Mutational analysis of a minibinder against CutA

The target was the archaeal divalent-cation tolerance protein CutA.

Target sequence: MDKTIWLVQTTLPGNMIEPMIGDWSTDFVRDGLTKCVQRSKITSIYEWEKNIQNSEEWRLQMKVTNEKKDILIKLIKEKHPYDLPQIIYWKVETTSDYARWVEE

Starting binder sequence: NEDDRYPRFTEEDQDQLEDFLKSIDHPKVREMRRKFLRLREEAESGNREDIRALHAFMREVFSFLPREVFKDDRR

Predicted structure:
């Protein structure tokens, strides 16, 4: 059994309320693109237009197979409220049973 | 199946949406809030079709509002 999956991560505006985040996330699961979306409220410090910003965001992390990764990323871009959203992804090792569940 | 799109919008979810819509000074959002309140009232009886209409409208708001409210925001 392949023990490698992808994590795909994006952020959403911190002033979206939790039911909006939940509904936004559920579409990917119901469409069969990911088996698991985890969300957390985070704070970010970043430079924008030469000023230091400090803001709250929602961080979403999705577990996805290699075969569905590009489709998932495309849909994230289409649904995202930002024109240039942060979308990052990387391979991770996991247990055989968990990898099998993600792939099913 | 429309009923299973999202695990049931709870009373707390509805309260949060009501407060959120009230907090936004925008003509389209005020119109959405009025419709949401009417649908909440209609669903108070527990009638299944009224509950479905309420939840369908909440999904419509959740799908539409982020782009309308948060577009042009960059990090």
């Amino acid at each position: 059994m392949d023990k490698t999956i992808w994590l795909v991560q994006t952020t959403l505006p911190g002033n979206m309320i939790e039911p909006m985040i939940g509904d936004w996330s559920t579409d990917f699961v119901r469409d069969g693109l990911t088996k698991c979306v985890q969300r957390s409220k985070i704070t970010s410090i970043y430079e924008w237009e030469k000023n230091i910003q400090n803001s709250e965001e929602w961080r979403l992390q999705m577990k996805v197979t290699n075969e569905k990764k590009d489709i998932l990323i495309k849909l994230i871009k289409e649904k995202h409220p930002y024109d240039l959203p942060q979308i990052i992804y990387w391979k991770v090792e996991t247990t055989s049973d968990y990898a099998r569940w993600v792939e099913e | 199946n429309e009923d299973d799109r999202y695990p049931r919008f709870t009373e707390e979810d509805q309260d949060q949406l009501e407060d959120f819509l009230k907090s936004i000074d925008h003509p389209k959002v005020r119109e959405m809030r009025r419709k949401f309140l009417r649908l909440r009232e209609e669903a108070e009886s527990g009638n299944r079709e009224d509950i479905r209409a309420l939840h369908a409208f909440m999904r419509e708001v959740f799908s539409f509002l982020p782009r309308e409210v948060f577009k042009d925001d960059r990090r």

All structures and binding effects reported here were predicted by computation, not measured.

1. The first mutant combined Y6K, R67G and F70I. In the starting binder, Tyr6 lay against target Gly22, Asp23 and Thr26, Arg67 touched target Pro81 and hydrogen-bonded to the nearby backbone, and Phe70 covered target Pro13, Asn15 and Met16. The modelled interface was essentially unchanged, and the starting design remained the current lead. Gly67 and Ile70 made less contact, which a salt bridge from Lys6 to target Asp27 may have offset.

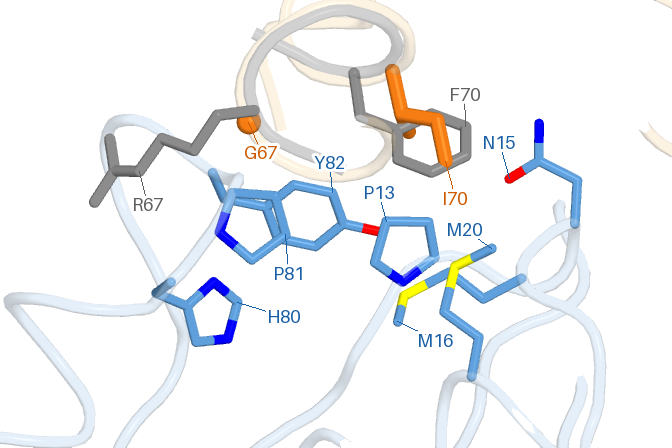
F70I and R67G, with old side chains in gray, new ones in orange and target residues, including Pro13, Met16 and Pro81, in blue. Throughout, dashed lines are the polar contacts of just the one model drawn; some don't hold up in repeat predictions, and the text doesn't count them.

2. F9I and R75L altered the binder's terminal loops. Phe9 had grazed target Asp23, while Arg75 had rested on target Tyr46 and Tyr82 and paired with Glu57. The modelled interface held level. Ile9 had no stable partner and Leu75 only brushed target Trp48 and Leu84, suggesting that the terminal salt bridge was dispensable.

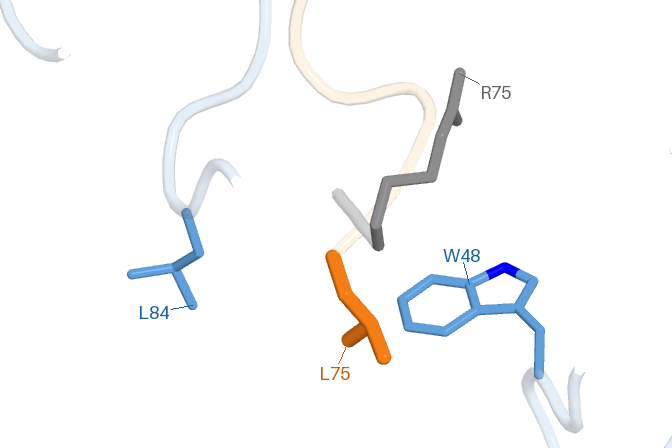
R75L near target Trp48 and Leu84, with the old binder superimposed on the new pose.

3. D73K and R75S replaced two binder tail residues that both touched target Tyr82. No appreciable change in the modelled interface followed. Lys73 reached target Trp48 and Asp83, whereas Ser75 made little contact, again implying a tolerant tail.

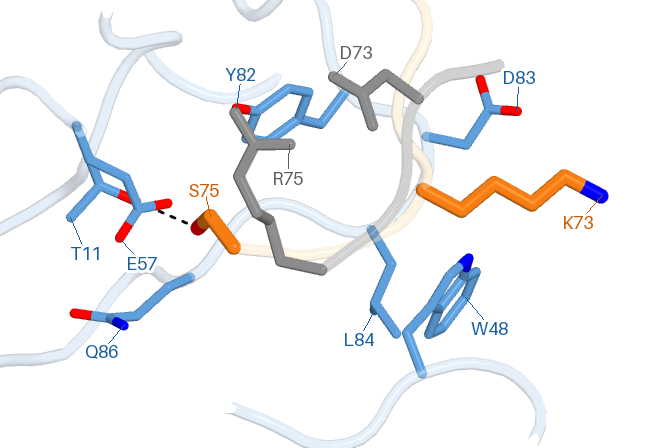
R75S and D73K among target Trp48, Glu57, Tyr82 and Asp83.

4. The next mutant carried D4Y, D72R and R75M. Binder Asp4 had formed a backbone hydrogen bond to target Arg30, Asp72 had sat near the like-charged target Asp83, and Arg75 had paired with target Glu57. The modelled interface stayed much the same. Tyr4 met target Thr26 and Arg30, Arg72 bonded backbone to backbone with target Asp83, and Met75 retained target Tyr46. Removing the apparent repulsion brought no net benefit in this combination.

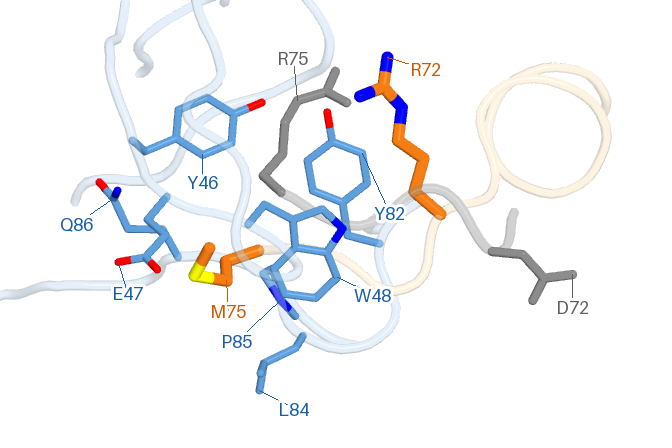
R75M and D72R near target Tyr46 and Tyr82, with the old binder overlaid on the new pose.

5. D4A and R5D changed the binder's N-terminal loop, where Asp4 and Arg5 contacted target Arg30 and Arg5 formed a salt bridge with target Asp27. The modelled interface neither improved nor deteriorated. Both new residues lacked steady contacts, so these polar interactions probably contributed little to the starting design.

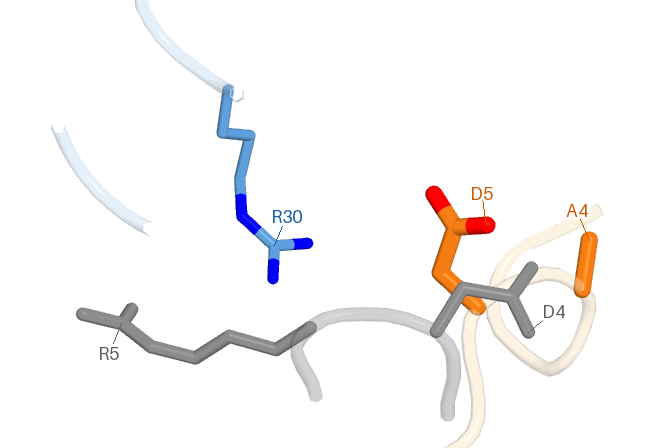
R5D and D4A near target Arg30, with the old binder superimposed on the new pose.

6. P7L was paired with F20Y. Binder Pro7, in the loop, had no stable partner, and Phe20, in helix 1, lay against target Ile17 and Met20. The modelled interface improved greatly, and this mutant became the current lead. Leu7 settled on target Gly22, where the absence of a side chain leaves room for a nonpolar group, and binder Phe9 engaged target Asp23. Tyr20 added a hydrogen bond to the backbone of target Asn15. Either mutation could have supplied the gain.

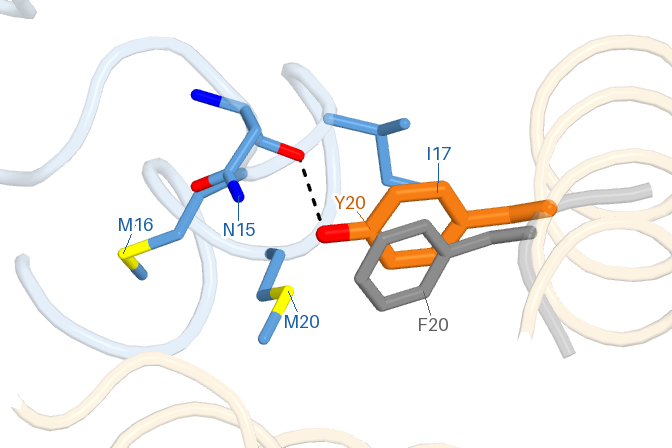
F20Y beside target Asn15, Met16, Ile17 and Met20.

7. D13V and D73H replaced binder Asp13, which touched target Pro19 from helix 1, and Asp73, which grazed target Asp83. The modelled interface deteriorated sharply. Val13 still met Pro19 and His73 remained peripheral, but binder Arg5, Leu7 and Phe9 lost contacts. Asp13 may have helped to position that loop, although its role was not isolated.

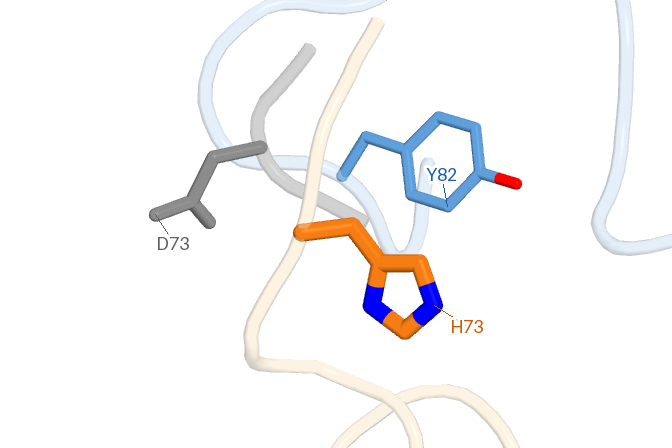
D73H near target Tyr82, with the old binder overlaid on the new pose.

8. P66L and R67M lay in binder helix 3. Pro66 had contacted target Met20 and Pro81, while Arg67 had only skimmed target Glu78 and Lys79. The modelled interface improved, and both mutations entered the current lead. Leu66 kept the proline's partners and also reached target Met16, whereas Met67 had no steady contact. Binder Asp72 gained a backbone hydrogen bond with target Pro81. Better filling of this nonpolar patch by leucine was the likeliest explanation, though the mutations were not separated.

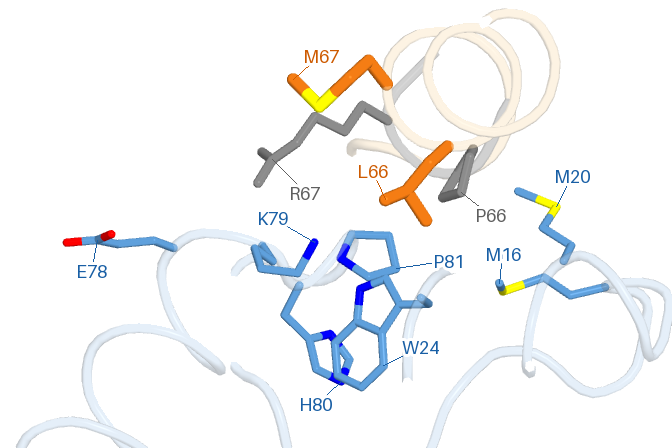
P66L and R67M beside target Met16, Met20, Lys79 and Pro81.

9. E11D, Y20F and D73S were introduced together. Binder Glu11 had no stable target contact, Tyr20 touched target Ile17 and bonded to the Asn15 backbone, and Asp73 rested on target Tyr82. The result was an improved modelled interface, and all three mutations were carried forward. Phe20 kept Ile17, Asp11 stayed unengaged, and Ser73 made only glancing contacts. These contacts did not explain the gain, but the tyrosine's hydrogen bond appeared unnecessary.

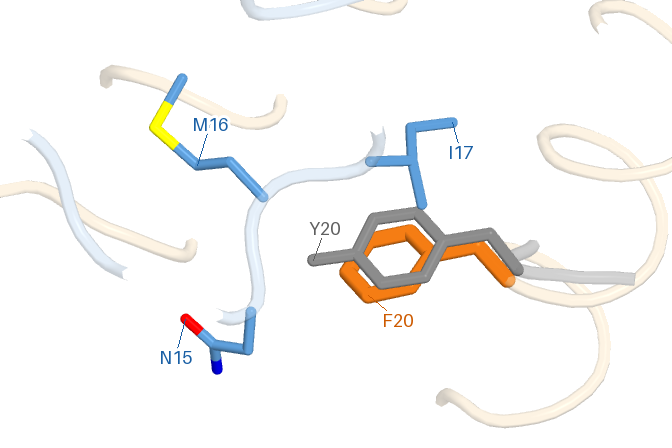
Y20F beside target Asn15, Met16 and Ile17.

10. L66D and D72G changed binder Leu66, seated among target Met16, Met20 and Pro81, and Asp72, whose backbone bonded to that proline. The modelled interface deteriorated relative to the current lead. Gly72 preserved the bond, but Asp66 scarcely reached the patch. A short, charged side chain was probably a poor match for this nonpolar surface.

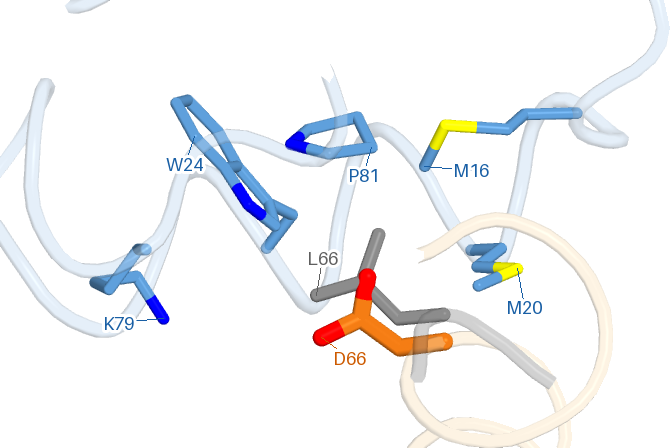
L66D near target Met16, Met20, Lys79 and Pro81.

11. R59K and R75F replaced binder Arg59, which leaned on target Asp23 from helix 3, and Arg75, which lay along target Tyr46 and Tyr82. A large deterioration of the modelled interface followed. Lys59 formed a salt bridge with Asp23 but approached the like-charged target Arg30, and Phe75 only brushed Tyr46. Earlier tolerance at position 75 pointed toward R59K, although a cost from the bulky phenylalanine could not be excluded.

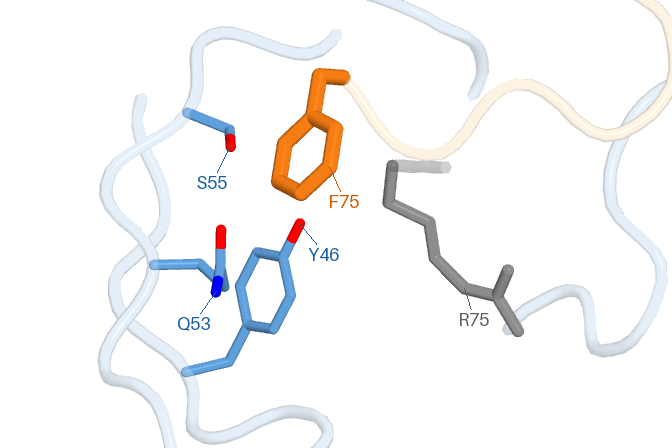
R75F near target Tyr46, Gln53 and Ser55, with the old binder superimposed on the new pose.

12. E41A was combined with F62E. Binder Glu41, in helix 2, had no steady partner, whereas Phe62, in helix 3, spanned target Pro19, Met20 and Asp23. Here the modelled interface deteriorated markedly. Glu62 retained Met20 but placed a negative charge beside Asp23, and binder residues 5 to 7 lost contacts. Loss of the ring, compounded by repulsion, was the probable cause.

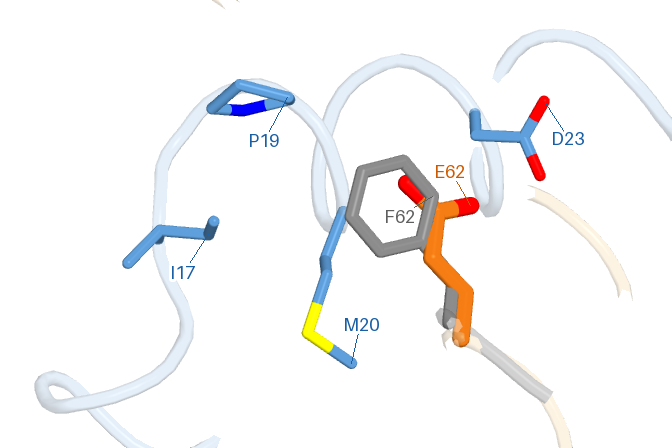
F62E beside target Pro19, Met20 and Asp23.

13. F9I and F20W exchanged two binder phenylalanines, Phe9 against target Pro19 and Asp23 and Phe20 against target Ile17. The pair made the modelled interface deteriorate severely. Ile9 kept only Pro19, and Trp20 shifted from Ile17 to target Met16 and Met20, while binder Leu65 lost Met20. The larger ring may have crowded this site. F9I had been tolerated in mutant 2, but Phe9 was then hardly engaged, so it could also have contributed.

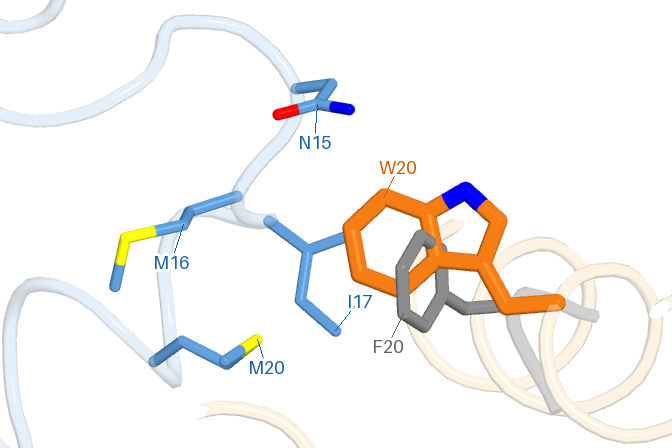
F20W among target Asn15, Met16, Ile17 and Met20.

14. F20D and R74V altered binder Phe20, next to target Ile17, and tail residue Arg74, which lay on target Trp48. The modelled interface deteriorated substantially. Both new residues kept those partners, so the contacts alone gave no explanation. Shielding an aspartate from water beside isoleucine may have been costly, and valine could not offer arginine's cation–π interaction with tryptophan.

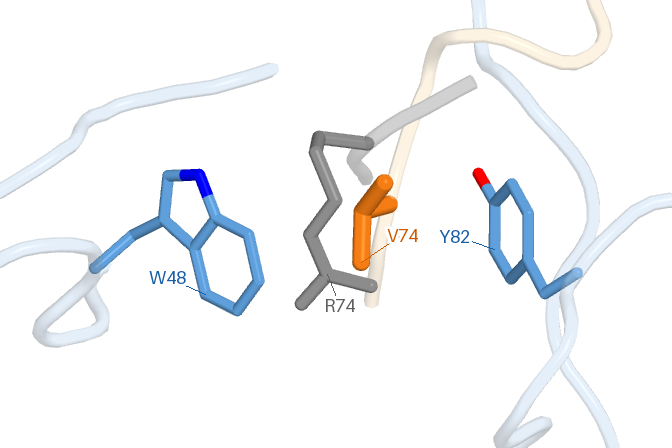
R74V beside target Trp48 and Tyr82.

15. F62L and R74N were applied to binder Phe62, over target Pro19, Met20 and Asp23, and Arg74, on target Trp48. In this mutant the modelled interface deteriorated. Leu62 held Pro19 and Met20 but no longer reached Asp23, while Asn74 stayed on Trp48. Leucine perhaps replaced the ring only in part, though the shorter tail residue may also have mattered.

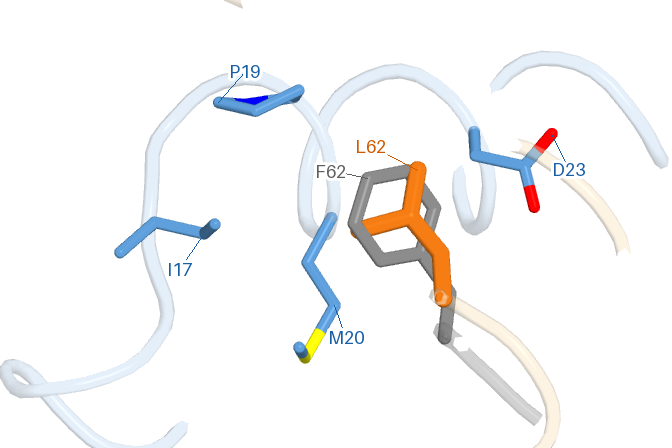
F62L beside target Pro19, Met20 and Asp23.

16. F62V and F70Y both fell in binder helix 3. Phe62 had covered target Pro19, Met20 and Asp23, and Phe70 had contacted target Pro13, Asn15, Met16 and Met20. The modelled interface deteriorated by a wide margin. Val62 lost Pro19, whereas Tyr70 kept its partners and added a hydrogen bond to the Asn15 backbone. Together with the other substitutions at position 62, this suggested that valine was too small, without clearing the tyrosine.

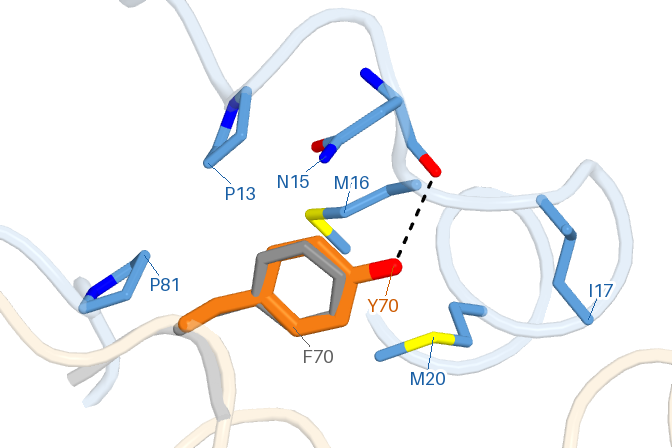
F70Y among target Pro13, Asn15, Met16 and Met20.

17. R5N and L66A replaced binder Arg5, which lay along target Arg30 and bonded to its backbone, and Leu66, which met target Met16, Met20 and Pro81. Against the current lead, the modelled interface deteriorated greatly. Asn5 still touched Arg30 but lost the bond, and Ala66 barely reached Met20 and Pro81. As in mutant 10, an underfilled nonpolar patch was a plausible cause, possibly aggravated by the loop mutation.

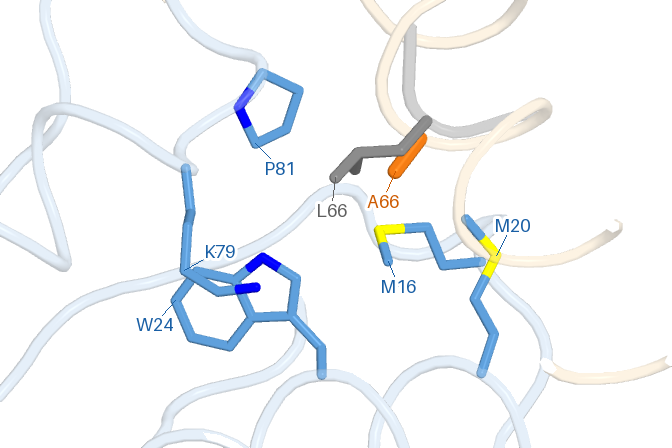
L66A near target Met16, Met20 and Pro81.

The best design was mutant 9, whose modelled interface was confidently predicted and greatly improved over the start. It carried P7L, E11D, P66L, R67M and D73S, with position 20 restored to phenylalanine.

Final binder sequence: NEDDRYLRFTDEDQDQLEDFLKSIDHPKVREMRRKFLRLREEAESGNREDIRALHAFMREVFSFLLMEVFKDSRR

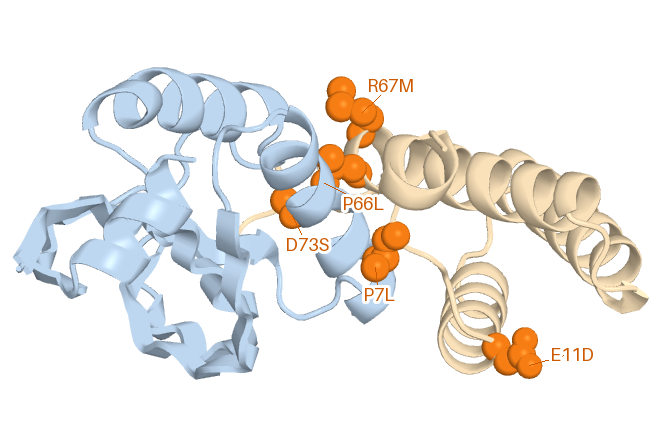
The final complex, with the target in pale blue, the binder in pale orange and side chains that differ from the start as orange spheres.

Overall, the predictions favored well-fitted nonpolar side chains over target Met16, Ile17, Pro19, Met20 and Pro81, although every mutant carried several mutations and individual preferences remained inferences. On the binder, they favored phenylalanine at position 62, leucine at 66, and phenylalanine or tyrosine at 20, with Leu17, Leu65 and Phe70 completing the surface. At the edge, the best design placed Leu7 over target Gly22 and retained Phe9 and Asp13 by target Pro19, Arg59 by target Asp23, and Arg74 on target Trp48.

The predictions disfavored mutants with acidic residues at binder positions 20, 62 or 66, smaller side chains at 62 or 66, or tryptophan at 20. Exchanging charges in the terminal loops of the starting design made little difference, and a new salt bridge or hydrogen bond did not reliably improve predicted binding.